# Designing a minibinder for a Marinimicrobia OB-fold protein

The target is an OB-fold nucleic acid binding domain-containing protein from a Marinimicrobia bacterium, possibly one domain of it.

Target sequence: MGAYGFFLHQKEETKFTDKPSLTISSKDLFWRFEVGEGNNIVGEIVSVSGMITDISDSSISLNNSVICWIEKNSFEKRLNKNDTISLRGRCLGFDKNQKKVQLDYIKILDS

Starting binder sequence: SEEDMSDPELIAVLAELLEAHKGYAQRFLRAFARGDSEETLERIFNTVEAIARRFARLVLQLVDQGASDATLAELMVLVKEMNGYYEAITS

A model of the two together, with the target as the first chain:
């Protein structure tokens, strides 16, 4: 990975910290992709709210509809299944096999 | 207006849009097989797309209004049918 690749990674981090372009529930985000209206969201920073339906070392799922890729122990707040949370992340797109919207660069938002 | 409609009323409108979409998609495929002009095909396809967009808007309205799990399951059936017809004409 040369200097150009490093530069592109820095741009992605800066974009994440600026502001979200959309605030939406996990259900609305999922259905937006299901009806074919999600293309303009891919690559954008979004704020998503929903109920935690699954937690693993590498991911948090909201309403079984949005999977958020995380790093283990990267959050100050303890998270539990069935908690309702808001988070911010970069939309990676929709996985048609898993039927889930994927996010990364996750930051959990406090109420 | 659509903002004042109940979930069953909106589902009925979605079913009507699905039937209309199916009809225009079939018309497009027949016109294509017949060798109709590009202008004719474009007009039919634009109607197909307009119906699909209205369908999508109403689905998202139902979701935003807090549709029940039963309603969401019904929506998924309708959406899968709509997507299937659309894929048939765009593939």
């Amino acid at each position: 990975m040369g200097a150009y690749g490093f530069f592109l990674h820095q741009k992605e981090e800066t974009k994440f910290t600026d502001k979200p372009s959309l605030t939406i529930s996990s259900k609305d985000l999922f259905w937006r992709f299901e009806v074919g209206e999600g293309n303009n969201i891919v690559g954008e920073i979004v704020s998503v709210s929903g109920m935690i339906t699954d937690i693993s070392d590498s991911s948090i799922s909201l309403n079984n509809s949005v999977i958020c890729w995380i790093e283990k122990n990267s959050f100050e707040k303890r998270l539990n299944k069935n908690d309702t949370i808001s988070l911010r992340g970069r939309c990676l797109g929709f996985d048609k096999n898993q039927k889930k919207v994927q996010l990364d660069y996750i930051k959990i938002l406090d109420s | 207006s659509e903002e004042d409609m109940s979930d069953p009323e909106l589902i009925a409108v979605l079913a009507e849009l699905l039937e209309a979409h199916k009809g225009y998609a079939q018309r497009f495929l027949r016109a294509f097989a017949r060798g109709d002009s590009e202008e004719t095909l474009e007009r039919i396809f634009n109607t197909v797309e307009a119906i699909a967009r209205r369908f999508a808007r109403l689905v998202l309205q139902l979701v935003d209004q807090g549709a029940s799990d039963a309603t969401l399951a019904e929506l998924m059936v309708l959406v899968k049918e709509m997507n299937g017809y659309y894929e048939a004409i765009t593939s």

All structures and effects on binding described here are computed predictions rather than measurements.

1. With M76G in helix 3 of the binder, the predicted affinity for the target falls. Methionine lies against the target's F30, W31 and E34, whereas glycine only grazes W31. The lost packing is the likely cost in this sequence, and the change is dropped.

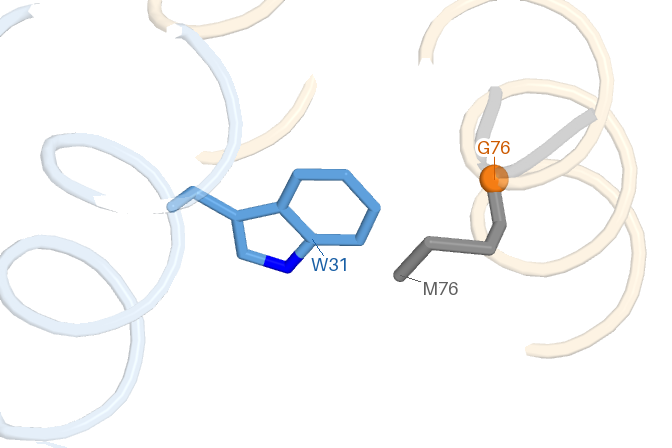
M76G near target W31, with the old binder laid onto the new pose, the old side chain in gray, the new in orange and the target in blue. In every panel, a dashed line is a polar contact in that particular model; the text counts only contacts that most of the models share.

2. Computationally, the binder carrying V63N in helix 2 binds far less favorably than the parent sequence, which is still the starting design. Valine rests against the target's K27, D28 and W31, while the asparagine variant has no reliable placement. A polar amide is probably a poor partner for the tryptophan ring and the neighboring side-chain carbons.

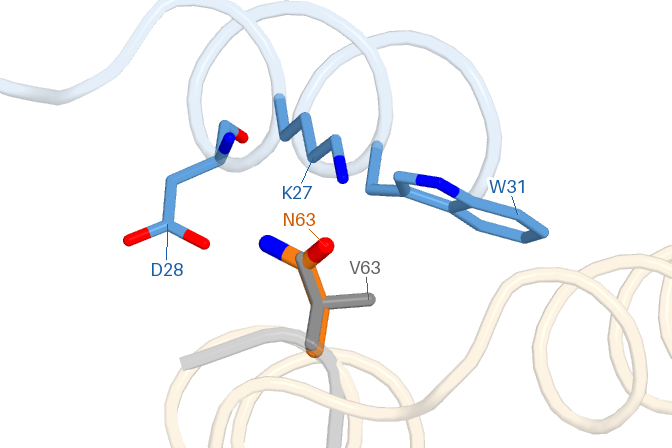
V63N beside target K27, D28 and W31, with the variant laid onto the earlier pose.

3. Following F32R, L75A and M76G together, the binder is expected to bind more tightly. Its position 32, in helix 1, makes no lasting contact with either side chain. Shortening 75 and 76 removes most of their packing around target W31, which binder V79 also leaves. As the binder repositions, its A56 reaches target E37 and its D69 forms a salt bridge with target K27. These contacts may outweigh the losses, though no single change can be credited. This variant becomes the parent sequence.

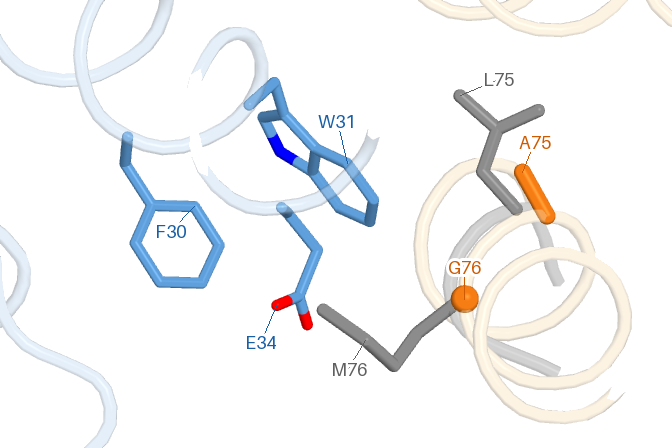
M76G and L75A opposite target F30, W31 and E34.

4. With A56N in helix 2, the modelled affinity falls. Asparagine keeps alanine's contacts with target V35 and E37 and adds a hydrogen bond to E37, but binder L60 loses its packing on V35. The larger side chain may disturb a close nonpolar fit, and alanine stays.

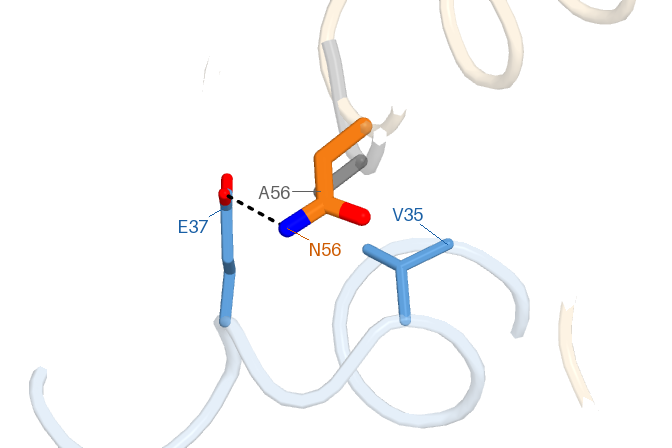
A56N beside target V35 and E37.

5. Computationally, the binder carrying V59G binds much less favorably than the parent sequence. This helix 2 valine touches both W31 and V35 of the target, and without it no dependable complex is predicted. Glycine probably leaves a gap between these hydrophobic residues and may also loosen the helix.

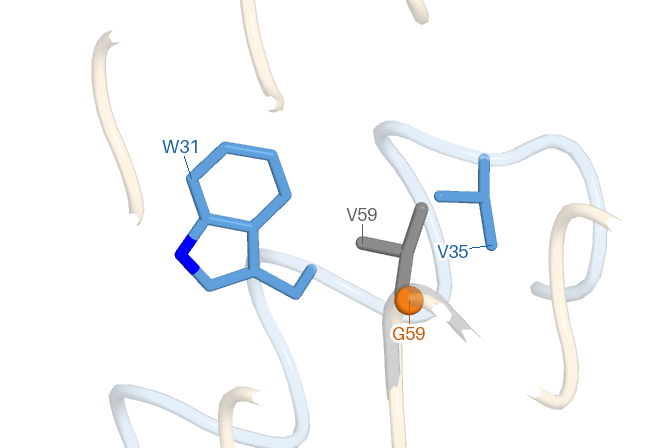
V59G near target W31 and V35, with the variant laid onto the earlier pose.

6. Following E9Q, the binder is expected to bind about as tightly as the parent sequence. Neither glutamate nor glutamine at this helix 1 position holds a contact with the target, so the charge seems to matter little. The change is not kept.

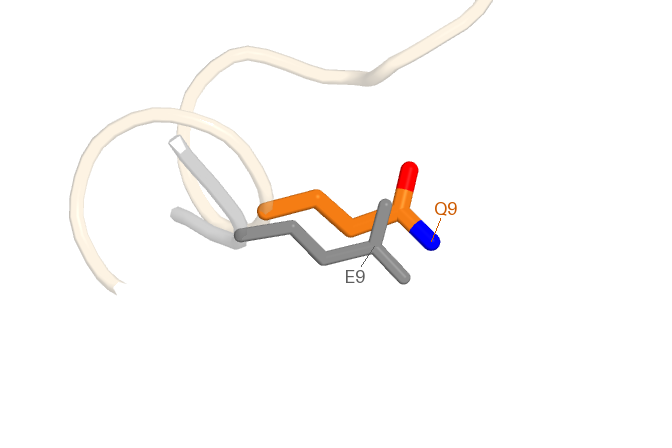
E9Q, with no target residue close enough to draw.

7. With G76M, the predicted affinity stays about where it was. The restored methionine again covers target F30, W31 and E34. However, binder D69 loses its salt bridge to K27, V79 leaves E34, and binder K80 approaches the like-charged K99 of the target. These effects appear to cancel, and glycine stays. The comparison also suggests that the gain in variant 3 depends on F32R, L75A or both.

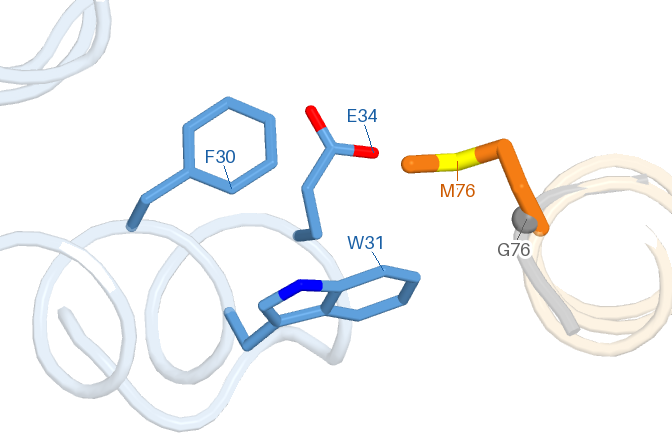
G76M beside target F30, W31 and E34.

8. Computationally, the binder carrying R53M in helix 2 binds less favorably than the parent sequence. Arginine only brushes target E37, and methionine makes no lasting contact. The binder also shifts, taking its A56 off E37 and its V79 off E34. A positive charge near the target's glutamate may help orient the helix, and arginine is retained.

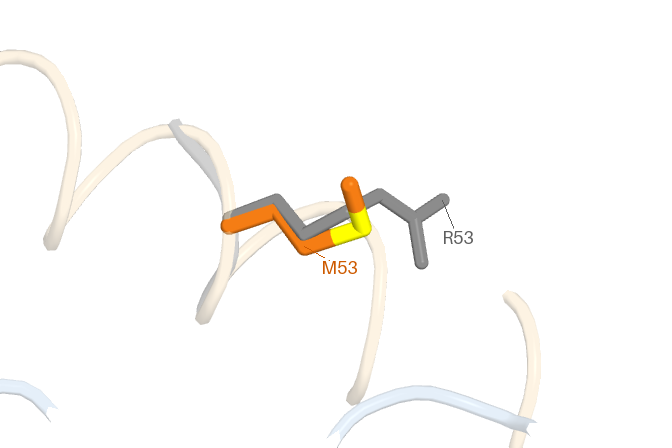
R53M, with the old binder laid onto the new pose and no target residue close enough to draw.

9. Following L72Q in helix 3, the binder is expected to bind far less tightly. Leucine lies against target K27 in the parent sequence, and against W31 in the starting design. The glutamine variant cannot be placed with confidence, which suggests that this edge of the interface, or the binder's own fold, needs a nonpolar residue.

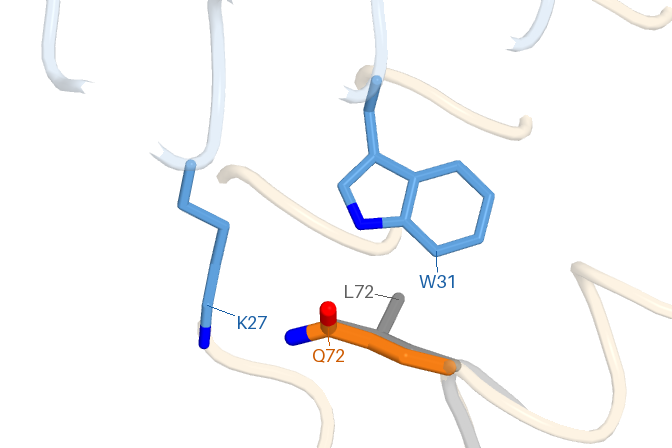
L72Q near target K27 and W31, with the variant laid onto the earlier pose.

10. With V63I, the predicted affinity falls sharply. Isoleucine is hydrophobic like valine and just one carbon larger, yet no trustworthy binding arrangement emerges. Taken with V63N, this suggests that the space against target K27, D28 and W31 selects for size as well as nonpolar character.

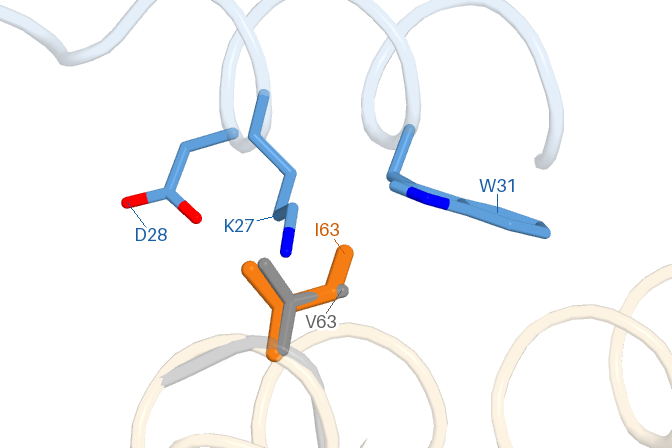
V63I beside target K27, D28 and W31, with the variant laid onto the earlier pose.

11. Computationally, the binder carrying D64R in helix 2 binds more favorably than the parent sequence. Aspartate sits near the target's equally negative D28. Arginine, in a shifted complex, lies against D28 and forms a salt bridge with it. Replacing repulsion with attraction probably outweighs the new proximity to the target's positive R32. The change is carried forward.

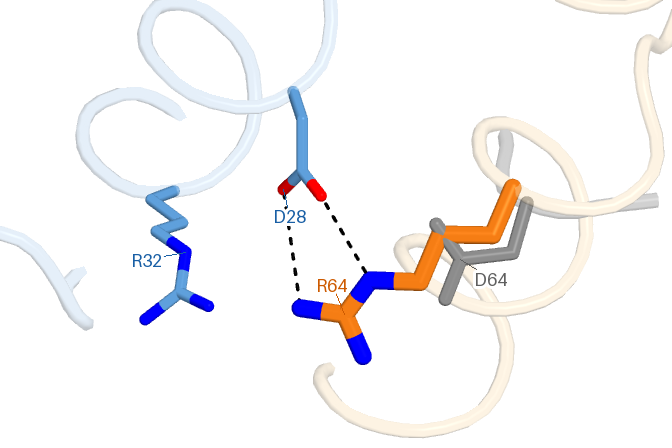
D64R beside target D28 and R32.

12. Following R64K, L72R and N83Y together, the binder is expected to bind much less tightly, and its position becomes uncertain. In the parent sequence, R64 pairs with target D28, L72 rests on W31, and N83 in helix 3 hydrogen bonds to the backbone of E34. Lysine preserves the charge at 64, but arginine brings charge to a nonpolar contact and tyrosine replaces a small amide with a bulky ring. L72R is a plausible cause given variant 9, although the three effects cannot be separated.

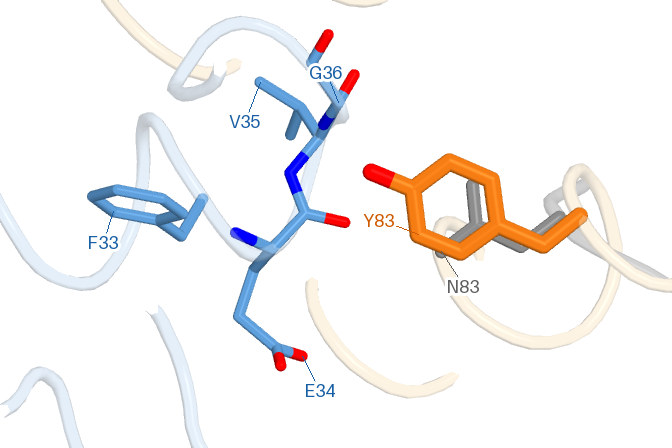
N83Y near target F33, E34, V35 and G36, with the variant laid onto the earlier pose.

13. With Q65R in helix 2, the modelled affinity is essentially unchanged. The binder moves, but neither side chain keeps a contact with the target. Unlike its neighbor at 64, this arginine finds no partner, and it is not kept.

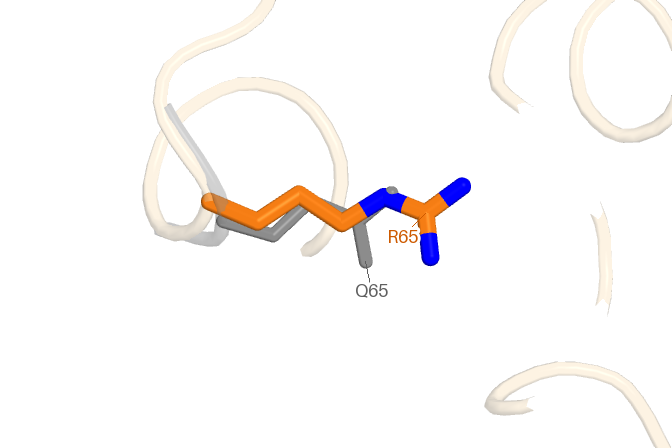
Q65R, with no target residue close enough to draw.

14. Computationally, the binder carrying A56S, G76S and V79L binds less favorably than the parent sequence. Binder S56 keeps alanine's contact with target V35 and adds a hydrogen bond to its backbone, while S76, like glycine, only skims W31. In helix 3, leucine at 79 meets target E34 where valine met V35, and the shifted binder loses the hydrogen bond from its N83 to the E34 backbone. These losses may explain the decline, but no one change can be blamed.

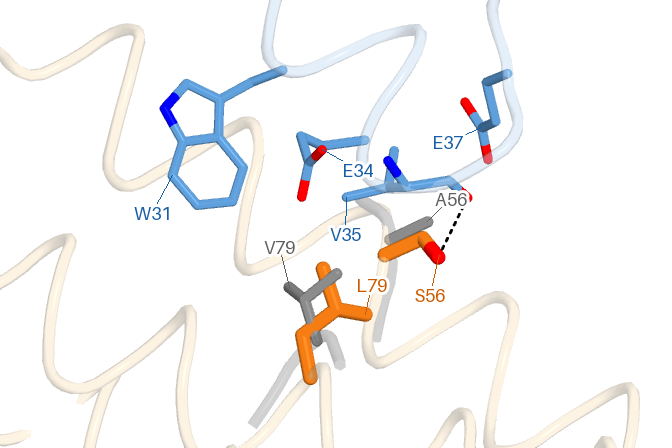
V79L and A56S near target W31, E34, V35 and E37.

15. Following A52R in helix 2, the binder is expected to bind more tightly. Alanine has no lasting contact, whereas the long arginine forms a salt bridge with target E37 and a hydrogen bond to the backbone of V35. This anchor appears to more than repay a shift that takes binder L72 off W31. The variant becomes the parent sequence.

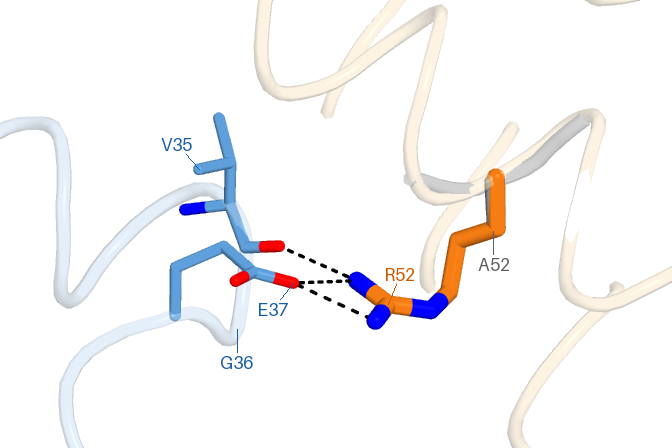
A52R near target V35, G36 and E37, with the old binder laid onto the new pose.

16. With F45Y, L60Y and G76L together, the predicted affinity falls steeply. In helix 2, Y45 gains a contact with target F7, while Y60 keeps R32 and V35 but gives up W31 and hydrogen bonds to E37. Binder L76 meets target W31 and E34, and L72 returns to W31. However, binder V63 leaves D28, the D69 salt bridge to K27 breaks, and binder K80 nears target K99. Added bulk may unseat the central contacts, though the individual effects are unresolved.

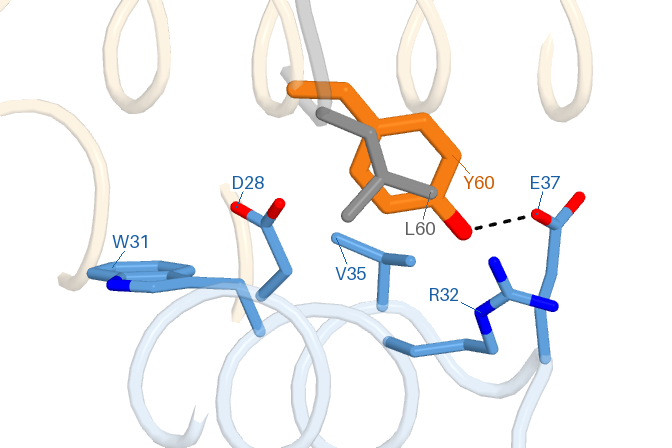
L60Y among target D28, W31, R32, V35 and E37.

17. Computationally, the binder carrying E38V in helix 2 binds comparably to the parent sequence. Neither side chain engages the target consistently, so the nonpolar replacement seems to offer nothing, and it is not kept.

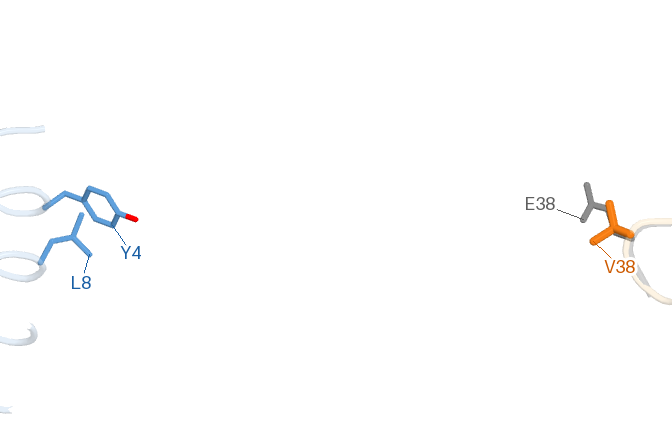
E38V with target Y4 and L8.

The best design is variant 15, which carries F32R, A52R, D64R, L75A and M76G. It has a confidently modelled interface and is predicted to bind far better than the starting design.

Final binder sequence: SEEDMSDPELIAVLAELLEAHKGYAQRFLRARARGDSEETLERIFNTVEAIRRRFARLVLQLVRQGASDATLAEAGVLVKEMNGYYEAITS

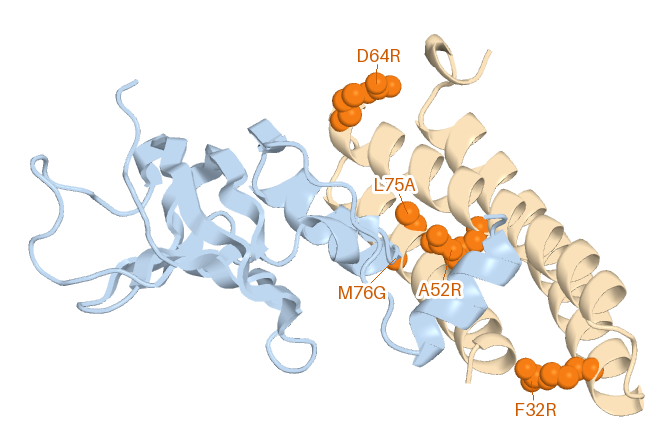
The final complex, with the target in pale blue, the binder in pale orange and the side chains that differ from the start as orange spheres.

The predictions favor a closely fitted nonpolar face over the target's helix from K27 to E37, centered on W31 and V35. Binder A56, V59, L60 and V63 supply it from helix 2, with V79 from helix 3. Valine is preferred at 59 and 63, small alanine at 56, and leucine over glutamine at 72. Position 76 accepts glycine or methionine once F32R and L75A are present.

Around this face, the predictions favor complementary polar groups. Binder R52 pairs with target E37, D69 pairs with K27, and N83 hydrogen bonds to the E34 backbone. Arginine is also preferred at 53, and at 64 near target D28, although the R64 salt bridge is not among the final model's contacts. They disfavor removing the side chain at 59, enlarging 56 or 63, putting an amide at 63 or 72, and adding hydrogen bonds at the expense of existing packing.